A nanobody interface with a Methylobacterium DUF6894 protein

A tryptophan set in a helix, between a glutamate one turn before it and an arginine one turn after, is the most distinctive residue of the site examined here. It belongs to the target, a DUF6894 family protein from an unclassified Methylobacterium. Every structure and binding outcome below is computed, and none comes from measurement.

Target sequence: MPRFHFNVYDGRTTIDQVGTDLNNLNEAKLEAIWLAGRMISENFEHICSCAEWRLEVADDQGLVMIRLDFSVVMSPVRPVSEKSRIDQS

Starting nanobody (VHH) sequence: QVQLQESGGGLVQAGGSLRLSCTTSGLSPKTQAMSWFRQAPGEEREFVGAILLTFDFADYADSVKGRFTISRDNAKNTFYLQMNSLKTEDTAVYYCAAFKKLITFTPGNAAYWGQGTQVTVSS

In silico complex, binder last:
Amino acid sequence: MPRFHFNVYDGRTTIDQVGTDLNNLNEAKLEAIWLAGRMISENFEHICSCAEWRLEVADDQGLVMIRLDFSVVMSPVRPVSEKSRIDQS
Amino acid sequence: QVQLQESGGGLVQAGGSLRLSCTTSGLSPKTQAMSWFRQAPGEEREFVGAILLTFDFADYADSVKGRFTISRDNAKNTFYLQMNSLKTEDTAVYYCAAFKKLITFTPGNAAYWGQGTQVTVSS
């Protein structure tokens, strides 16, 4: 049974040294999606402060088989009240 | 032999707090999560929460979010359930369980169970 390691990069690096025995890569994908969803929803404040959040599924050889990326991108536009002071150009 | 032993149950007034312990021995190195379940009389076992061991990350049932906290002490091989703002609806036998997968925590997917500890919340 193949073994998959679920490594998380959220400004910190958490390496899954133990891994999980799963039937195939599709099962590993479902596990990764569930894990990512839980971590994002339960660590909302940390996720908001992190420029990028990444989960990698690797096999026992260290080959990355699946990568999930999550990011929050803020608009560069300033609030409207500040914009009225800048509109002179 | 895998052993899970709950302790810390008892009688507590509504609005009060209680801390449960689950002491473990002989856990498989493939254990990925420890979970708390509860069972009221005549009900099925209900998921309360779980901690993912590699990530030190806890997830909770909606009914207990913000009131219950799972933590662990690796030196003592012990997992805790801190229960605050207790309600009469929280009255149940509380069980700890070990899981080898990270997906959906159901009673049928648990690898090992503890014996349970009674929590009674009086009004």
């Amino acid at each position: 049974m193949p073994r998959f390691h679920f490594n998380v990069y959220d400004g910190r690096t958490t390496i899954d040294q133990v891994g999980t025995d799963l039937n195939n890569l599709n099962e590993a994908k479902l596990e990764a999606i569930w894990l990512a969803g839980r971590m994002i929803s339960e660590n909302f404040e940390h996720i908001c402060s992190c420029a990028e959040w990444r989960l990698e599924v690797a096999d026992d050889q260290g080959l990355v088989m699946i990568r999930l990326d999550f990011s929050v991108v803020m608009s560069p536009v300033r609030p409207v009240s500040e914009k009225s002071r800048i509109d002179q150009s | 032999q895998v052993q899970l032993q709950e302790s810390g149950g008892g009688l507590v007034q509504a609005g009060g707090s209680l801390r449960l312990s689950c002491t473990t021995s002989g856990l498989s190195p493939k254990t990925q999560a420890m979970s708390w379940f509860r069972q009221a009389p005549g009900e099925e076992r209900e998921f309360v929460g779980a901690i993912l061991l590699t990530f030190d990350f806890a997830d909770y049932a909606d009914s207990v979010k913000g009131r219950f906290t799972i933590s662990r002490d690796n030196a003592k091989n012990t997992f805790y359930l801190q229960m605050n703002s207790l309600k009469t609806e929280d009255t149940a036998v509380y069980y700890c369980a070990a899981f080898k997968k990270l997906i959906t925590f159901t009673p049928g997917n648990a690898a090992y169970w503890g014996q349970g500890t009674q929590v009674t919340v009086s009004s």

Residues are numbered sequentially along each chain, without an antibody numbering scheme. In the starting model, the binder's CDR1 meets a target loop through Lys30 and Gln32. In CDR2, Phe55 lies in a largely hydrophobic patch between the target's strand and helix, while Phe57 and Asp59 face the helix. CDR3 follows that helix, with Ile103 against the target's tryptophan, Trp34. Each candidate is made from and compared with the baseline, the best design so far, which is initially the starting nanobody.

1. Given F55L and F105W, the model expects diminished binding. The binder's Phe55 rests against target Phe6, Val8, Thr14, Leu35 and Met39, and its Phe105 against target Arg38. Leucine may fill the first patch less completely, but the candidate cannot be placed reliably and the two effects cannot be separated. Neither substitution is kept.

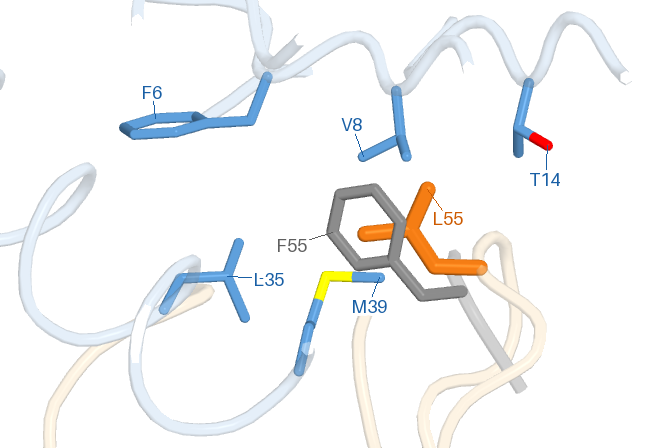
F55L, with the old side chain in gray, the new one in orange, and target Phe6, Val8, Thr14, Leu35 and Met39 in blue. In every panel, a dashed line is a polar contact in that particular model; a bond that most other predictions lack is treated as absent in the text.

2. For the F57Y and F105Y candidate, predicted affinity falls sharply. Both binder phenylalanines touch target Arg38, and Phe57 also reaches target Met39, Glu42 and Asn43. Each tyrosine adds a hydroxyl that could be costly to bury without a partner, although no dependable arrangement emerges to test this idea. The baseline stands.

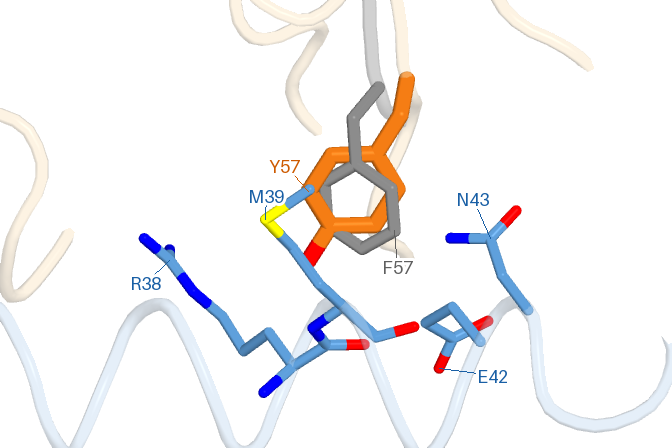
F57Y beside target Arg38, Met39, Glu42 and Asn43.

3. With F57Q and T104A, modelled target binding is diminished, and the pair is discarded. Glutamine replaces the binder's ring on the target helix with a flexible polar chain, while alanine shortens a CDR3 residue that only grazes target Trp34. Losing the ring seems the likelier cost, but the new contacts are uncertain.

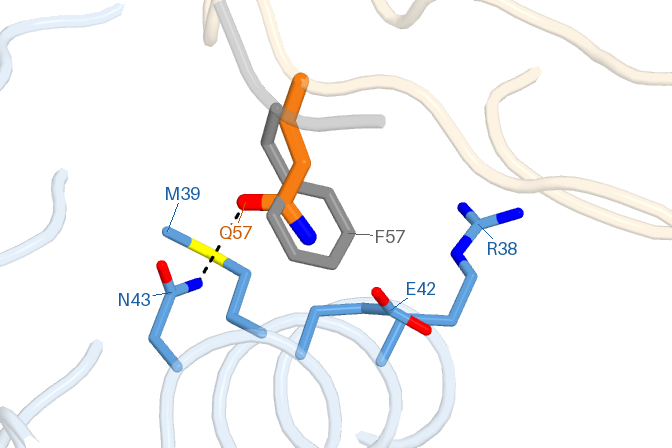
F57Q beside target Arg38, Met39, Glu42 and Asn43.

4. The prediction for L102F is that binding is flat. In CDR3, Leu102 lies against target Glu31 and makes backbone hydrogen bonds to it and to target Arg38. Phenylalanine keeps the bond to Glu31 and trades the other contacts for packing against target Phe6 and Leu35. Gains and losses appear to cancel, and leucine stays.

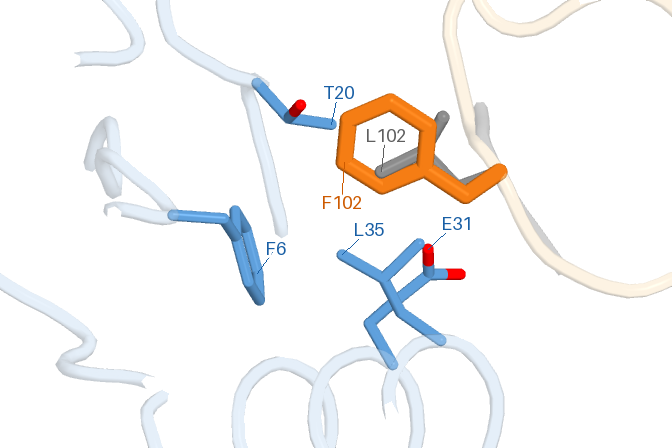
L102F among target Phe6, Thr20, Glu31 and Leu35.

5. Given T54K and L102R, the model expects greatly diminished binding. The binder's Thr54 touches target Asp16 and its Leu102 touches target Glu31, so positive charges might seem complementary. Yet the candidate finds no convincing placement, perhaps because long charged chains fit poorly at the edge of the hydrophobic patch. Both substitutions are dropped.

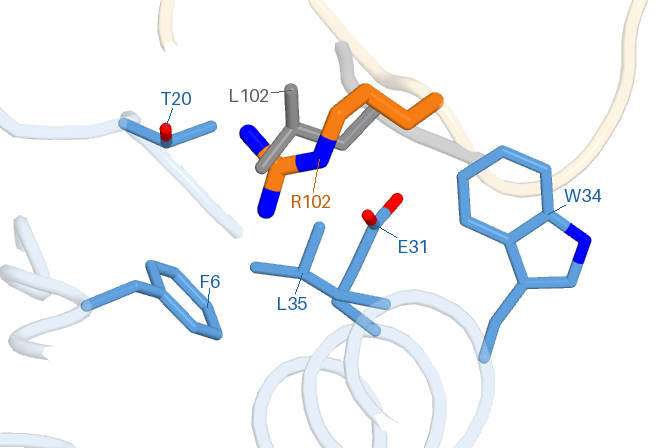
L102R among target Phe6, Thr20, Glu31, Trp34 and Leu35.

6. For the Q32K and L102Y candidate, predicted affinity falls, leaving the baseline unchanged. Lysine preserves the hydrogen bonds of binder Gln32 to the target's Gly19 backbone and Thr20, and adds packing against Thr20. Tyrosine reaches target Phe6 and Leu35 much as phenylalanine does, and binder Asp59 settles against target Glu42. These contacts do not clearly explain the decline.

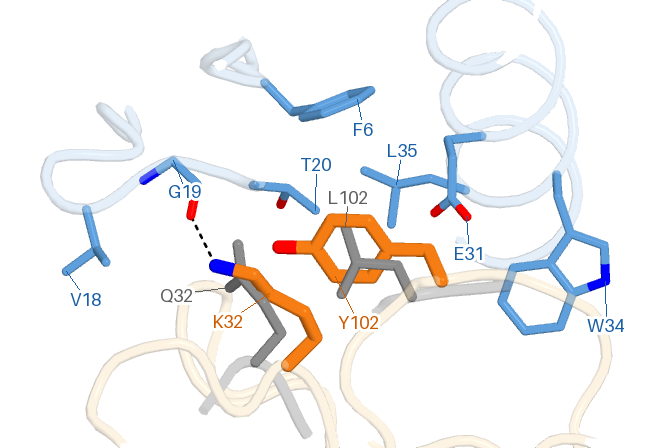
L102Y and Q32K with target Phe6, Gly19, Thr20, Glu31 and Leu35.

7. With F55W and D59S, modelled target binding is enhanced, and both substitutions enter the baseline. The binder's Trp55 retains the phenylalanine's contacts, extends to target Asp16 and hydrogen-bonds to the backbone of target Phe6, since indole offers a donor that phenyl lacks. Serine gives up a salt bridge with target Arg38 but removes a negative charge near target Glu42. The tryptophan is a plausible source of the gain, though it is not tested alone.

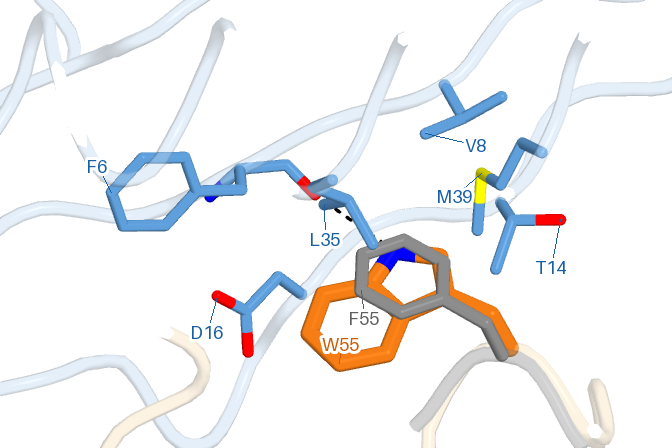
F55W among target Phe6, Val8, Thr14, Asp16, Leu35 and Met39.

8. The prediction for T104V is that binding is flat. Threonine and valine are similar in shape, and either one only brushes target Trp34. Exchanging a hydroxyl for a methyl group apparently matters little at this margin, and the binder keeps Thr104.

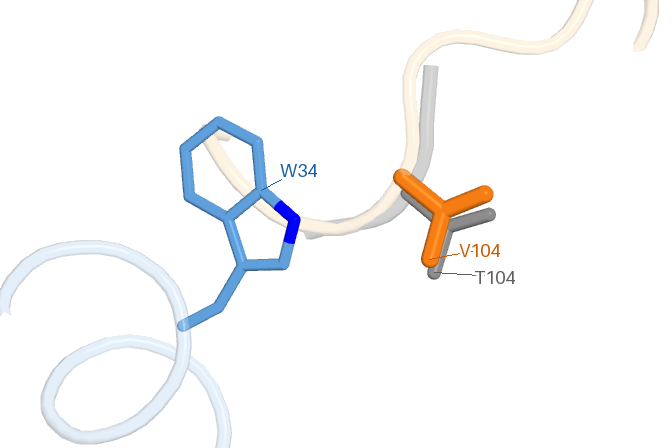
T104V near target Trp34.

9. Given Q32R, the model expects improved binding. Arginine keeps the hydrogen bonds to target Gly19 and Thr20, lies along the target loop from Val18 to Thr20, and forms a salt bridge with target Asp16. Its reach and charged tip probably account for the gain. Elsewhere, binder Lys101 regains its starting salt bridge with target Glu27, while binder Ile103 loses a backbone hydrogen bond to target Glu31. Arg32 is carried forward.

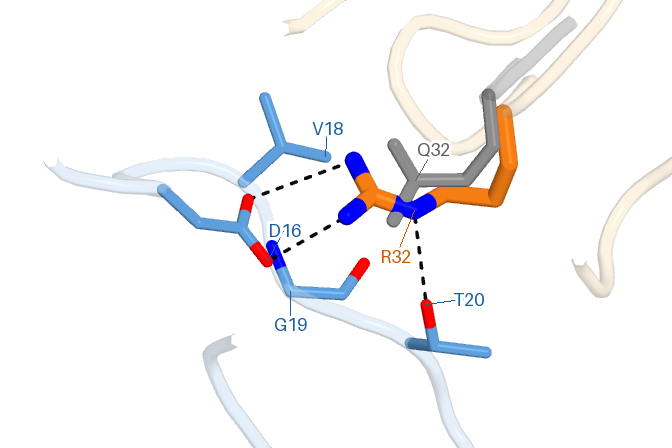
Q32R beside target Asp16, Val18, Gly19 and Thr20.

10. For the R32Y candidate, predicted affinity falls steeply. A rigid, neutral ring cannot reproduce the salt bridge with target Asp16 and may follow the loop poorly. The model leaves the new contacts unresolved, and arginine is retained.

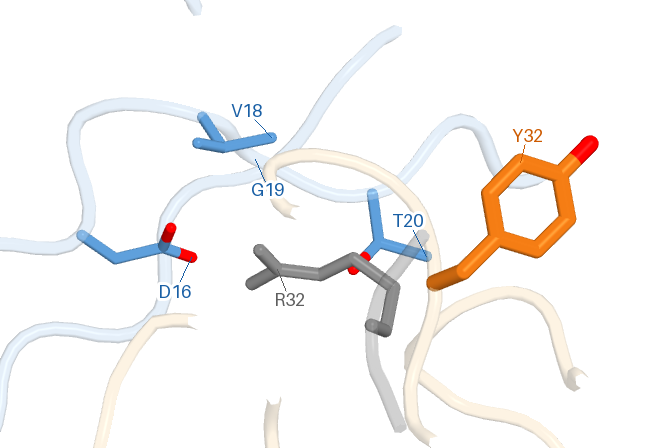
R32Y laid onto the earlier design's pose, with target Asp16, Val18, Gly19 and Thr20.

11. With K30W and L102I, modelled target binding is diminished. Tryptophan packs against target Arg3 and Val18 and removes a like charge near Arg3, but forfeits the salt bridge with target Asp21. Isoleucine, branched close to the main chain, loses the backbone hydrogen bond to target Glu31 and makes only glancing contact. Either loss could be responsible, despite added contact between binder Phe57 and target Asn43. Neither substitution is kept.

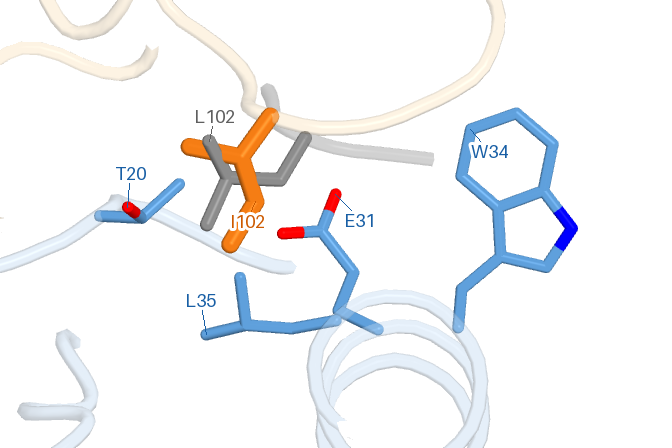
L102I among target Thr20, Glu31, Trp34 and Leu35.

12. The prediction for T106I is that binding is unchanged. Neither side chain makes lasting contact with the target from this CDR3 position, so the added hydrophobic surface presumably has nothing to engage. The baseline keeps threonine.

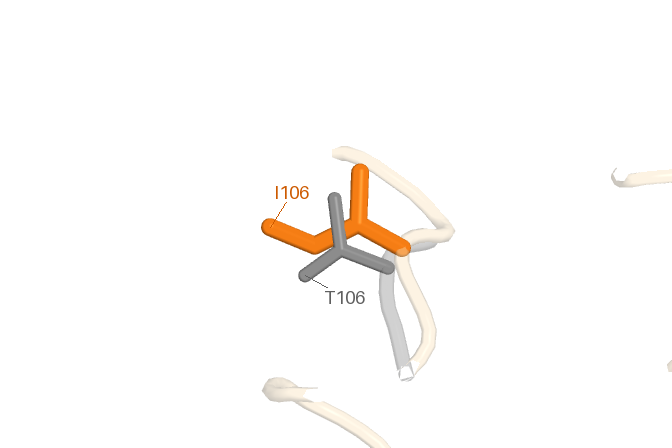
T106I, with no target residue close enough to be drawn.

13. Given R32K, the model expects greatly diminished binding. Lysine preserves the charge, the bond to the target's Gly19 backbone and packing against Thr20. It loses the salt bridge with target Asp16, the hydrogen bond to Thr20 and packing along Val18 and Gly19. This suggests that the loop needs arginine's longer reach and broad guanidinium group as well as its charge. Arg32 stays.

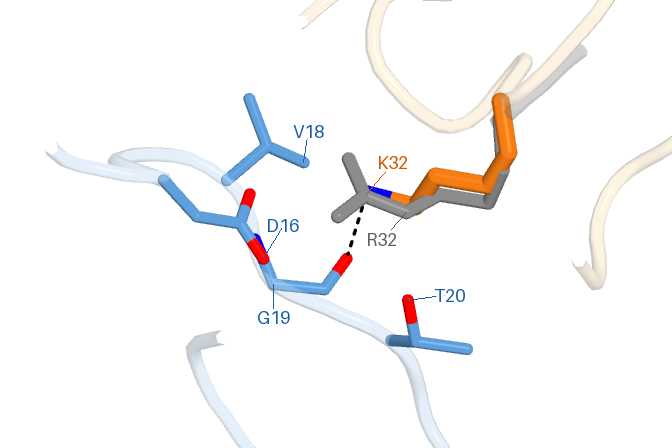
R32K beside target Asp16, Val18, Gly19 and Thr20.

14. For the L52I and S59P candidate, predicted affinity falls far below the baseline, which is retained. Isoleucine loses the light contact of binder Leu52 with target Trp34 and Leu35, and proline removes the hydrogen bond that Ser59 now makes to target Arg38. The binder's Trp55 also loses its bond to target Phe6, and its Arg32 no longer packs against target Val18, suggesting a disturbance that spreads from CDR2.

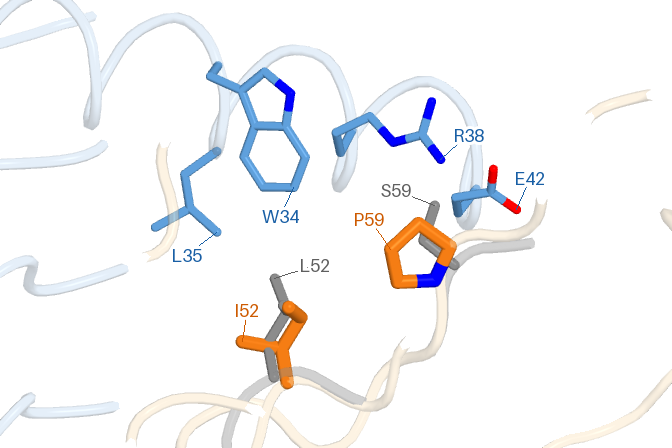
S59P and L52I with target Trp34, Leu35, Arg38 and Glu42.

15. With T54I and L102Y, modelled target binding is severely diminished, and the pair is discarded. In the baseline, Thr54 sits against target Asp16 and the Leu102 backbone bonds to target Glu31, but the candidate's own placement is uncertain. A larger nonpolar group beside the aspartate may be unfavorable, although tyrosine also features in an earlier decline.

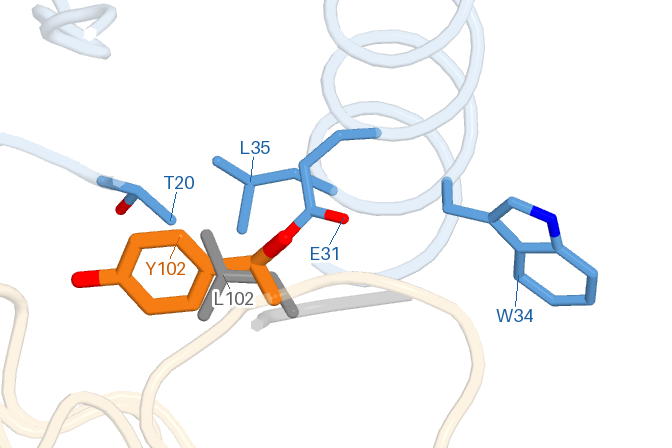
L102Y among target Thr20, Glu31, Trp34 and Leu35.

16. The prediction for A58T with F105D is that binding is up, and both join the baseline. In CDR2, Thr58 lightly touches target Glu42, where alanine has no stable contact. Binder Asp105 packs against target Trp34, as the outgoing phenylalanine does. Nearby, binder Leu102 gains contact with target Phe6, and binder Ile103 recovers its backbone bond to target Glu31. A negative charge may suit the neighborhood of target Arg38, but no salt bridge appears and neither substitution is isolated.

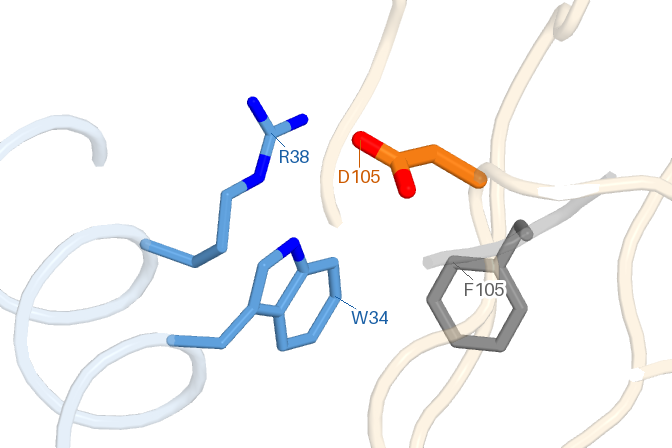
F105D near target Trp34 and Arg38.

17. Given S59D and T104V, the model expects essentially unaltered binding. Aspartate replaces serine's hydrogen bond to target Arg38 with a salt bridge, but again brings a like charge close to target Glu42. Valine packs more closely against target Trp34. Attraction and repulsion may offset each other, and neither substitution is adopted.

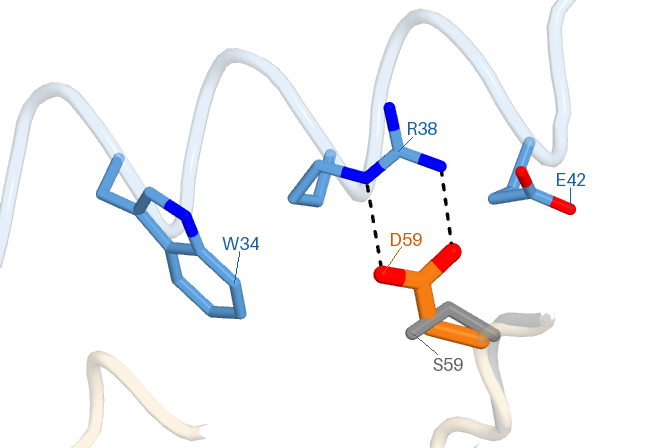
S59D near target Trp34, Arg38 and Glu42.

18. For the P29A candidate, predicted affinity stays level. Proline and alanine alike only skim target Val18, so the proline ring seems to contribute little at this edge of CDR1. The baseline is unchanged.

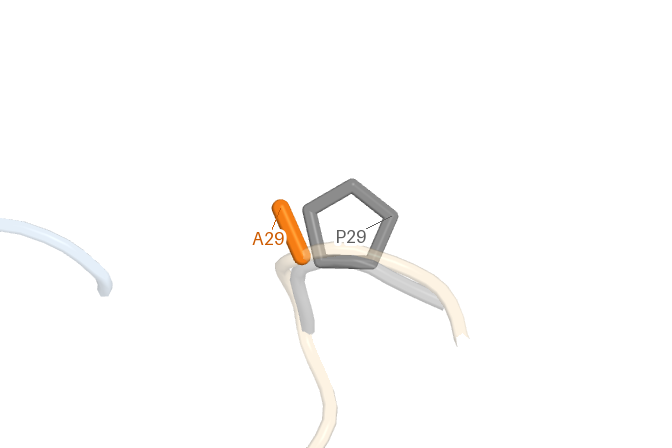
P29A, with no target residue close enough to be drawn.

19. With P29A and T104V together, modelled target binding is preserved, as it is with each alone. Alanine still skims target Val18, and valine rests against target Trp34. New hydrogen bonds link binder Ser59 to target Glu42, and the backbone of binder Tyr60 to target Arg38 and Glu42. The added contacts bring no evident benefit, and the pair is not kept.

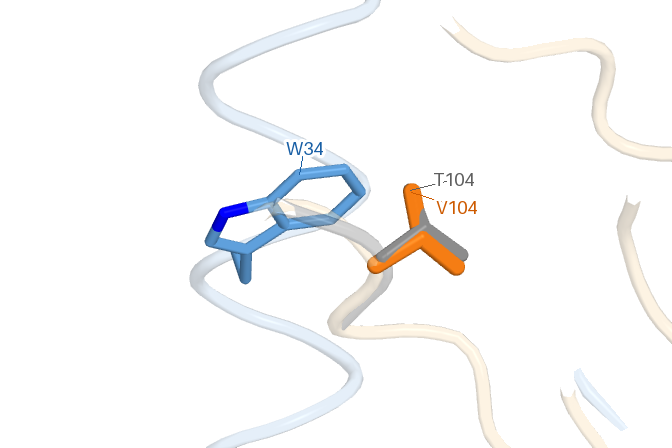
T104V near target Trp34.

The best design overall is candidate 16, which carries Q32R, F55W, A58T, D59S and F105D. It is predicted to bind far better than the starting nanobody, and its interface is modelled with confidence.

Final sequence: QVQLQESGGGLVQAGGSLRLSCTTSGLSPKTRAMSWFRQAPGEEREFVGAILLTWDFTSYADSVKGRFTISRDNAKNTFYLQMNSLKTEDTAVYYCAAFKKLITDTPGNAAYWGQGTQVTVSS

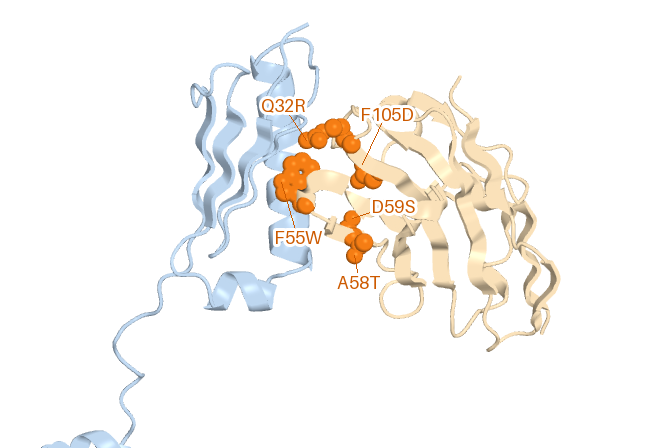
The whole final complex, with the target in pale blue, the binder in pale orange and the side chains that differ from the start as orange spheres.

Against this target, the predictions most clearly favor arginine at binder position 32, where it follows the target loop and pairs with target Asp16. They also favor a large aromatic residue at position 55, with tryptophan both covering the hydrophobic patch and bonding to the backbone of target Phe6. Along the target helix, the favored binder keeps Phe57 against target Arg38, Met39 and Glu42, and holds the backbones of Leu102 and Ile103 against target Glu31. Ser59, Thr58 and Asp105 suit this face, although their individual contributions remain unresolved. Around the rim, binder Lys30, Lys65 and Lys101 pair with target Asp21, Glu42 and Glu27, respectively.

The predictions disfavor replacing the binder's Arg32 with lysine or tyrosine. With less certainty, because the substitutions come in pairs, they also disfavor shrinking position 55, making position 57 polar, replacing Lys30 or Thr54, placing proline at 59, or placing arginine, tyrosine or isoleucine at 102. The modest changes tried at peripheral binder positions 29, 104 and 106 leave predicted binding about where it is.